Engineer: This site on a thioesterase domain-containing protein from Hyphomicrobiales mixes greasy side chains, small hydroxyls and charges of both signs. How does a nanobody satisfy them all? Both chains are numbered sequentially, without an antibody scheme.

Target: MAERSMNEVTRTVEMNVPFRDVDMNGQVFLGSYISYAESVLATFWSSRPQLEDEPLYIASKLTCILHRPLHYDERVVFTASVDKIGVRSVGFIIAADIGDERSAEVEIILQARSREDRSPVPLPEDTRDWLYGFVD

Starting nanobody: QVQLQESGGGLVQPGGSLRLSCAASGSGLEIDIMGWYRQVPGKERELVATISSNGLKSFADSARGRFTISRGNAKNTVYLQMNNLKPEDTAVYYCWSRLNDPRRTTTWGQGTQVTVSS

Backbone model:
């Protein structure tokens, strides 16, 4: 087993769907899935210090696949995994599960950019190595 | 710019409970994630629990089911309720935060000692 137990804690988040996030039909607003996915990624990165030479990561693509809606007060578990690692980009899949049932998947592709001039830059080698630990 | 103040640590018997608090201060705060790490001497800091601004929570396996985390967004305060404490929970507990800014600034508290022993 890989020595990733602390990072695995930051890959997985949970909540009970709050009343504020649901529409008049009791279903989670579409925009909320994006907010959840961003928070899952923020939690995922929290285990890695962001050094001064780390590039900026800017989202270039977001895809949301809904299999069934999330409803008020359901306990949902979100899991982040790395889908693809490019030279200058990384793709994440955030899966939303209720028990054993997959409710949604959100794909986010991040592009690495220079902090100085926002030009495309390669992923740092250390960051690439770290990300490979989370590829399925 | 962001300062974290922890409280609530102390000595407790096995099976007991403690509630840790961490208050964040500083001007113009937009805090993305707050949480707790702990460190046993000679080991790396390990994540205990986190909470995002929209309420998504994570827990270490050792904490799941025994600890709860909550956040008072109006006061930028995070609470860790630790129940059914075991000697293995003895550590220095550090509050931690990450700002919602372009640099994703991370801030650590000073740490508070939690000791679980008979």
């Amino acid at each position: 087993m890989a020595e990733r137990s602390m990072n695995e804690v930051t890959r997985t988040v949970e909540m009970n769907v709050p009343f504020r996030d649901v529409d008049m039909n009791g279903q989670v607003f579409l925009g909320s899935y994006i907010s959840y996915a961003e928070s899952v990624l923020a939690t995922f990165w929290s285990s890695r210090p962001q050094l001064e030479d780390e590039p900026l990561y800017i989202a270039s693509k977001l895809t949301c696949i809904l299999h069934r809606p999330l409803h008020y007060d359901e306990r949902v578990v979100f899991t982040a995994s790395v889908d693809k690692i490019g030279v200058r980009s990384v793709g994440f899949i955030i899966a939303a599960d209720i028990g054993d049932e997959r409710s949604a998947e959100v794909e986010i592709i991040l592009q690495a950019r220079s902090r100085e001039d926002r030009s495309p830059v390669p992923l740092p080698e250390d960051t690439r190595d770290w990300l490979y630990g989370f590829v399925d | 710019q962001v300062q974290l103040q922890e409280s609530g640590g102390g000595l407790v018997q096995p099976g007991g409970s403690l509630r840790l608090s961490c208050a964040a201060s500083g001007s113009g705060l937009e805090i993305d994630i707050m949480g707790w790490y702990r460190q046993v001497p000679g080991k790396e800091r390990e994540l205990v629990a986190t909470i995002s601004s929209n309420g998504l929570k994570s827990f270490a396996d050792s904490a799941r089911g025994r600890f709860t985390i909550s956040r008072g967004n109006a006061k930028n305060t995070v609470y860790l309720q630790m129940n059914n404490l075991k000697p293995e929970d003895t550590a220095v507990y550090y509050c931690w935060s990450r700002l919602n800014d372009p640099r994703r600034t991370t801030t650590w508290g000073q740490g508070t000692q939690v000791t679980v022993s008979s």

Analyst: Every structure and binding outcome here is computed, not measured. The starting model sets the binder's CDR2 against a target strand and helix, with CDR1, CDR3 and the framework adding contacts. Each mutant is built on the incumbent, the best design so far, and compared with it.

Engineer: What does D32M+N54K+L56E do, across CDR1 and CDR2?

Analyst: Predicted affinity decreases sharply, and no reliable pose emerges. Binder D32 only grazes the target, but N54 hydrogen-bonds to target S35 and S39, and L56 nestles among target V13, M15, Y36 and F78. Burying a charge in that greasy patch is plausibly costly.

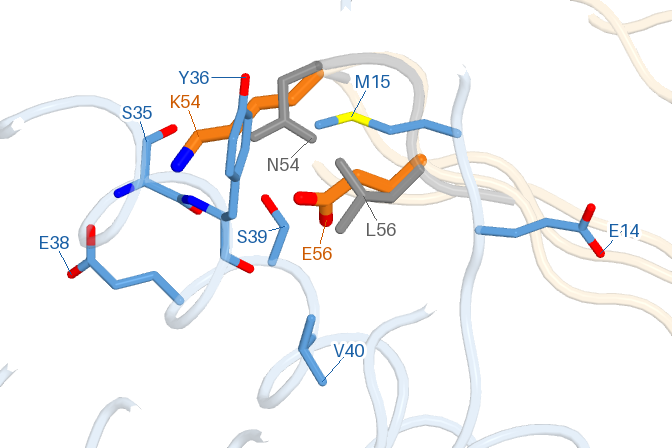
L56E and N54K overlaid on the earlier pose near target M15, S35, Y36 and S39, with old side chains gray, new ones orange and target residues blue. Only one of the repeated predictions is pictured each time, with dashes for its possible hydrogen bonds; the text counts only contacts that most of the models share.

Engineer: And S52E+L56V, both in CDR2?

Analyst: It is far inferior by the score, with no trustworthy placement. Valine may be too short to fill leucine's space, and glutamate may crowd target S39, which binder S52 just brushes.

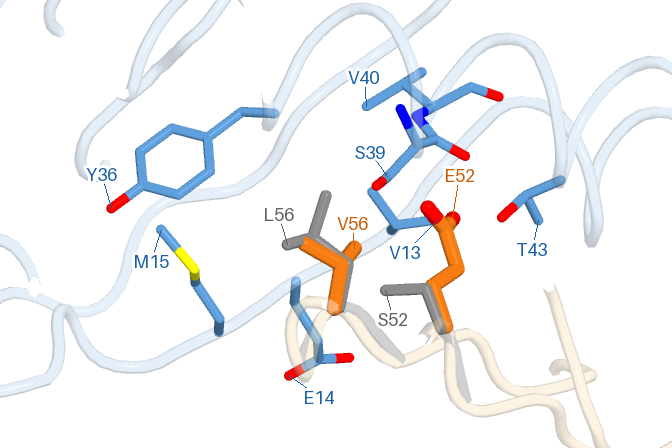
L56V and S52E overlaid on the earlier pose near target V13, M15 and S39.

Engineer: What about I33T+S58L?

Analyst: Predicted affinity decreases greatly, and the pose is uncertain. Binder I33 rests on target A42 and T43, and S58 on target V9. Threonine offers less nonpolar surface, while leucine may overfill a tight spot.

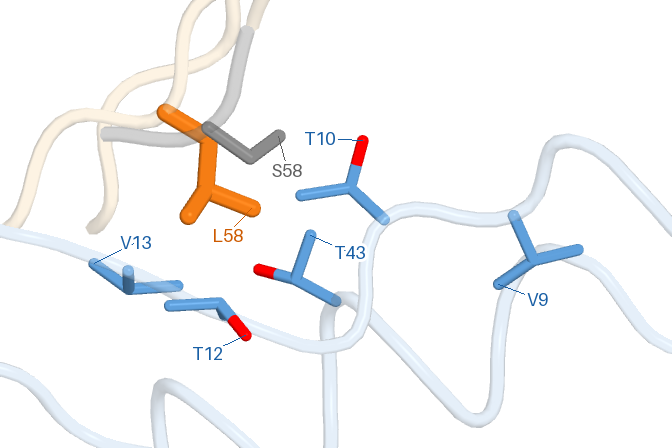
S58L beside target V9, V13 and T43.

Engineer: How does D32N+N54R+L56T fare?

Analyst: Far inferior by the score, again without a dependable pose. Arginine is long for the space beside the target's serines, and threonine is short and polar for the greasy patch. Either could be responsible.

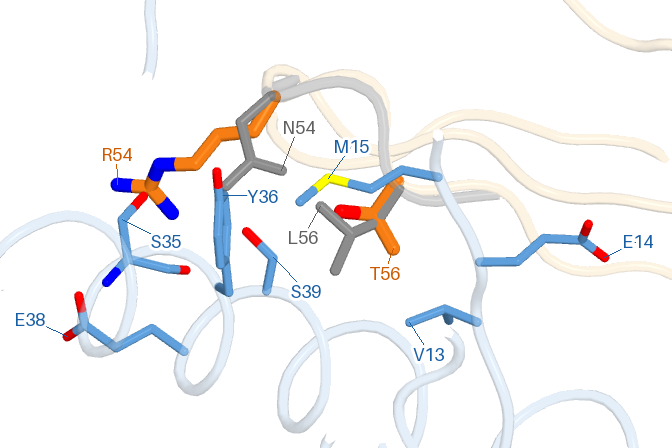
L56T and N54R overlaid on the earlier pose near target M15, S35 and S39.

Engineer: And N54L+K57L in CDR2, together with R103Y in CDR3?

Analyst: Predicted affinity decreases steeply, leaving no credible pose. Leucine cannot make binder N54's side-chain hydrogen bonds, but K57 holds target E14 through its backbone, and R103 only skims target Q50 and R115. The cause is unclear.

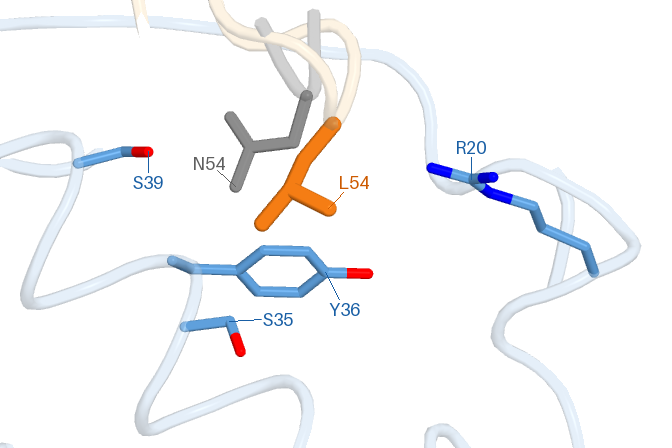
N54L near target S35, Y36 and S39.

Engineer: What happens with S58A+P102E?

Analyst: It is superior by the score and becomes the incumbent. In CDR3, proline's faint contact with target R115 gives way to a salt bridge and a backbone hydrogen bond. Binder A58 touches target V9 more lightly than serine does, and framework D61 gains a salt bridge to target R4. The charge pairs probably help, despite new like-charge neighbours elsewhere, though neither substitution is isolated.

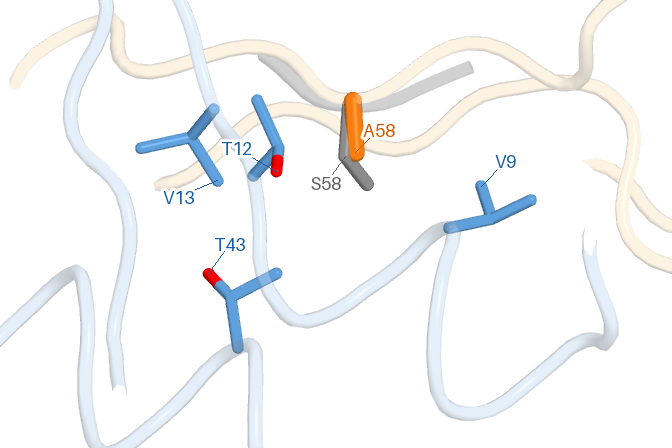
S58A beside target V9, T12, V13 and T43.

Engineer: What about I33R+G55E?

Analyst: A large decrease in predicted affinity follows, with no settled pose. Arginine puts bulk and charge against target A42 and T43. Binder G55 lies near target E14, which might repel a glutamate.

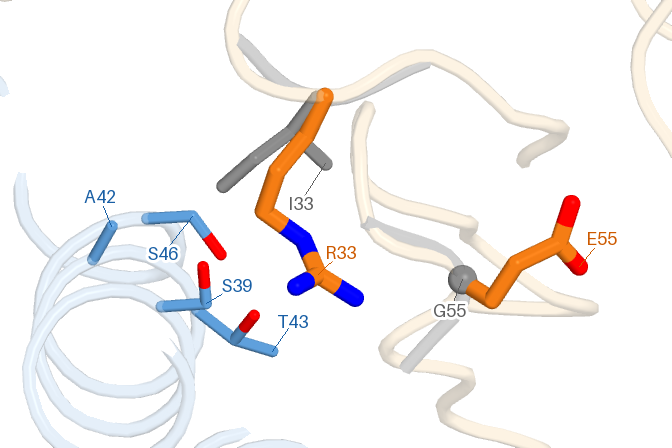
I33R and G55E overlaid on the earlier pose, with target S39, A42, T43 and S46.

Engineer: And L56S+R98S+R103K?

Analyst: By the score it is far inferior, and its placement is unreliable. The serines probably forfeit both binder L56's nonpolar contacts and R98's hydrogen bond to the target A42 backbone. R103K keeps its charge at a marginal contact.

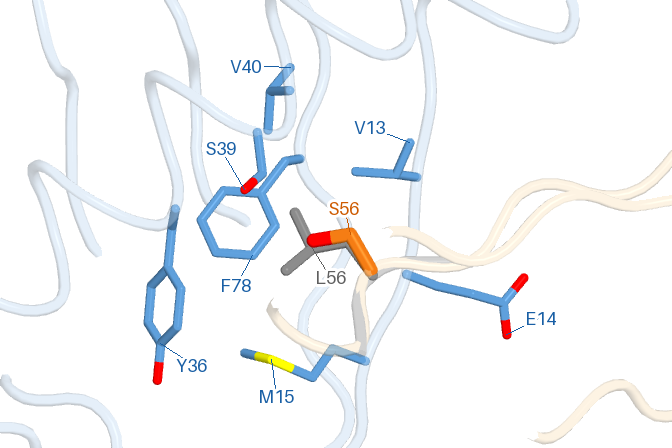
L56S overlaid on the earlier pose near target V13, M15, V40 and F78.

Engineer: What does S52N+G55Y+F59W do to CDR2?

Analyst: Predicted affinity decreases greatly. Yet binder N52 adds hydrogen bonds to target S39 and T43, Y55 reaches target R20, and W59 keeps phenylalanine's contact with target E14 while adding a backbone bond to target R4. Binder R103 nears the like-charged target R115, but the contacts hardly explain such a loss.

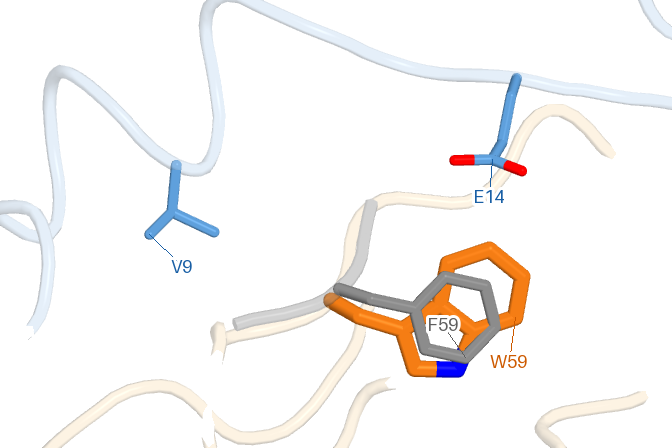
F59W beside target V9 and E14.

Engineer: How about K57L+F59I+T106H?

Analyst: Predicted affinity increases, making this the incumbent. Binder L57 preserves the backbone pairing with target E14, and I59 trades contact with that glutamate for a backbone bond to target R4. In CDR3, where threonine makes no steady contact, H106 leans on target Q50 and adds a backbone bond to it, and binder R104 gains such a bond too. This anchoring may explain the gain, but credit belongs to the set.

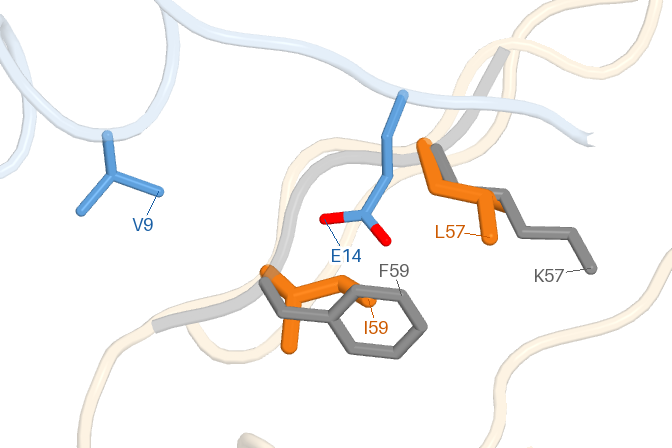
K57L and F59I beside target V9 and E14.

Engineer: And S53N+N54L+R103Y?

Analyst: Predicted affinity is essentially unchanged, so the incumbent stays. Binder N53 merely brushes target S39. L54 swaps hydrogen bonds to the target's serines for close packing and a backbone bond to target R20. Y103 lies against target R115 without arginine's repulsion, while H106 loses its packing against target Q50. Gains and losses seem to cancel, so asparagine at 54 is replaceable in this setting.

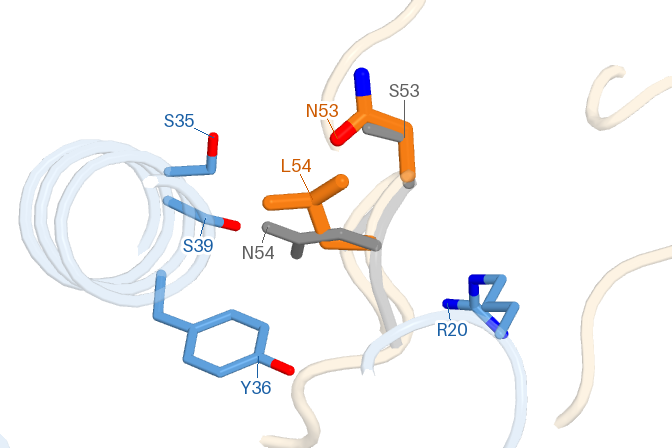
N54L and S53N near target R20, S35, Y36 and S39.

Engineer: What about S53G+L57I+I59Y?

Analyst: The mutant is far inferior by the score. Binder G53 only grazes target R20 and I57 keeps the backbone pairing, but Y59 loses the bond to target R4. Binder D61, L47 and A58 also lose contacts with target R4, M6 and V9 respectively, suggesting a looser hold on the target's N-terminal stretch.

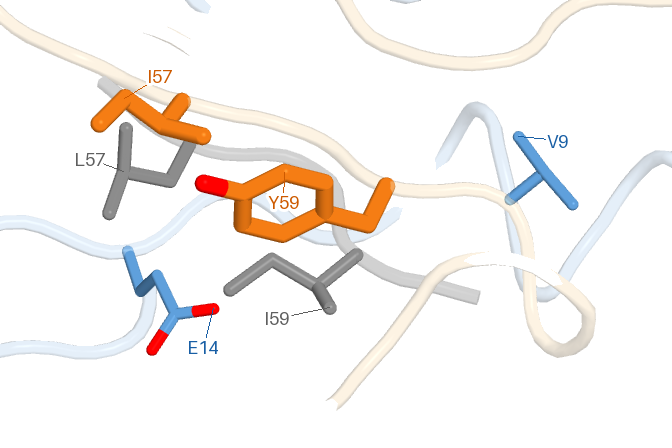
L57I and I59Y beside target V9 and E14.

Engineer: And A58Q+R103Y?

Analyst: Predicted affinity decreases sharply. Binder Q58 adds hydrogen bonds to the backbone of target V9 and T10, but framework Y37 and L47 lose target M6, and L47 also loses target V9. Y103 again lies against target R115, as in the neutral mutant, so I suspect the longer glutamine wedges the framework away.

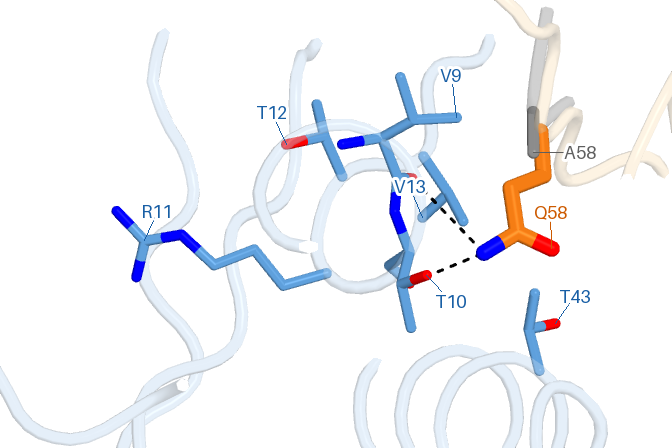
A58Q among target V9, T10, V13 and T43.

Engineer: How does D32Y+L57I compare?

Analyst: It is inferior by the score. Binder Y32 meets target A42 more fully than aspartate does, and I57 retains the backbone pairing. However, binder H106 loses its hold on target Q50, which may outweigh the new contact.

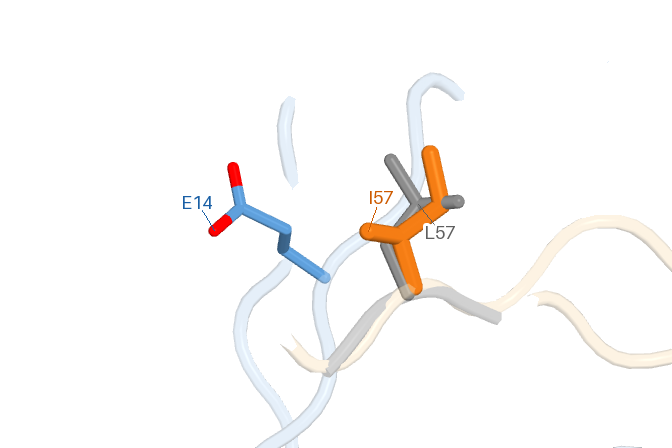
L57I beside target E14.

Engineer: What of L56R+L57M+R104E?

Analyst: Predicted affinity decreases greatly, with no believable pose. Binder 57 and 104 bond through their backbones, which the new residues could still do. The likelier problem is arginine's charge among target V13, M15, V40 and F78.

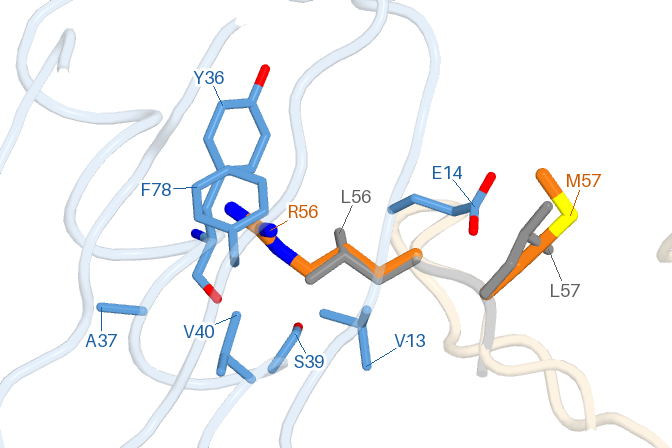
L56R and L57M overlaid on the earlier pose near target V13, E14, V40 and F78.

Engineer: And E102D+H106N, in CDR3?

Analyst: It is about level by the score, so the incumbent remains. Binder D102 keeps the backbone bond and forms a salt bridge with target R115, whereas the incumbent's glutamate reaches target R118 and touches target L56. Binder N106 has only a faint contact with target Q50, so histidine's hold appears dispensable here.

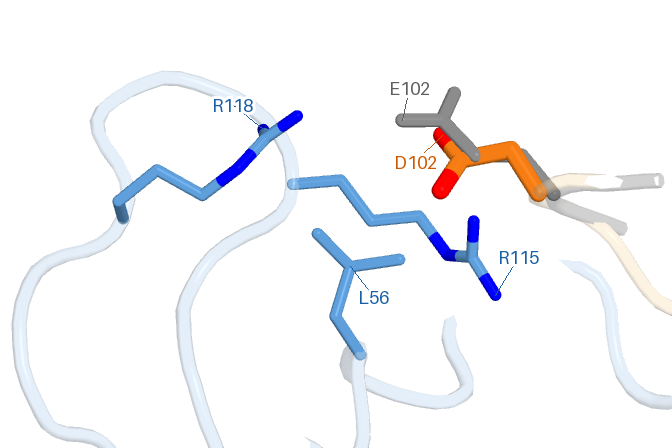
E102D near target L56, R115 and R118.

Engineer: What does N54T+L57N do?

Analyst: It is far inferior by the score and yields no convincing pose. Short, branched threonine may match neither asparagine's hydrogen bonds to target S35 and S39 nor leucine's packing. Asparagine at binder 57 may also disfavor the strand-like pairing with target E14.

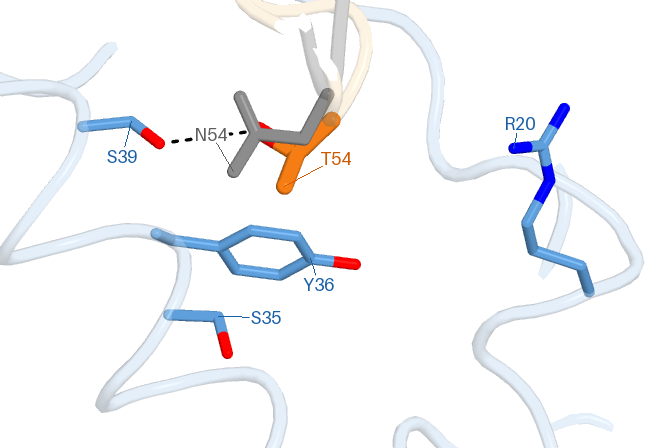
N54T near target S35, Y36 and S39.

Engineer: Which design is best overall?

Analyst: The one carrying K57L+S58A+F59I+P102E+T106H. It is far superior to the start by the score, and its interface is confidently modelled.

Best design: QVQLQESGGGLVQPGGSLRLSCAASGSGLEIDIMGWYRQVPGKERELVATISSNGLLAIADSARGRFTISRGNAKNTVYLQMNNLKPEDTAVYYCWSRLNDERRTHTWGQGTQVTVSS

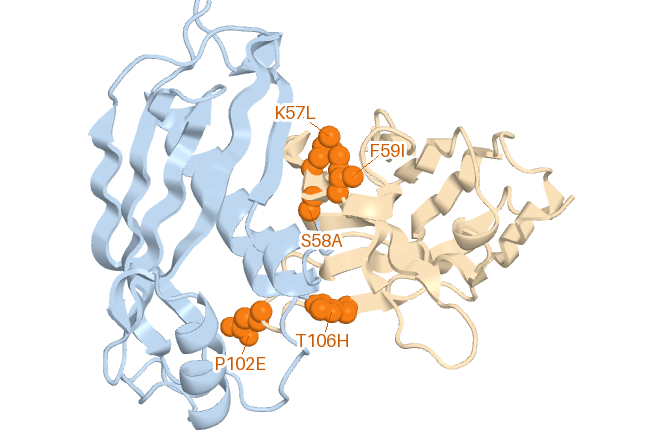
The final complex, with the target pale blue, the binder pale orange and side chains changed from the start as orange spheres.

Engineer: So what does this target want from a binder?

Analyst: The predictions favor leucine at binder 56, against target V13, M15, V40 and F78, and isoleucine at 33, against target A42 and T43. Every mutant replacing either fares far worse, though always with other substitutions present. Binder 54 suits asparagine, or in one setting leucine, beside the target's serines. Leucine at 57 and isoleucine at 59 support backbone bonds to target E14 and R4. A small residue at 58 seems to keep framework Y37 and L47 against the target's N-terminal helix.

In CDR3, they favor R98 bonding to target A42, an acid at 102 facing target R115 and R118, and backbone bonds to target Q50. They argue against charge or shorter side chains at 56, bulk at 58, and extra hydrogen bonds bought at the expense of framework packing.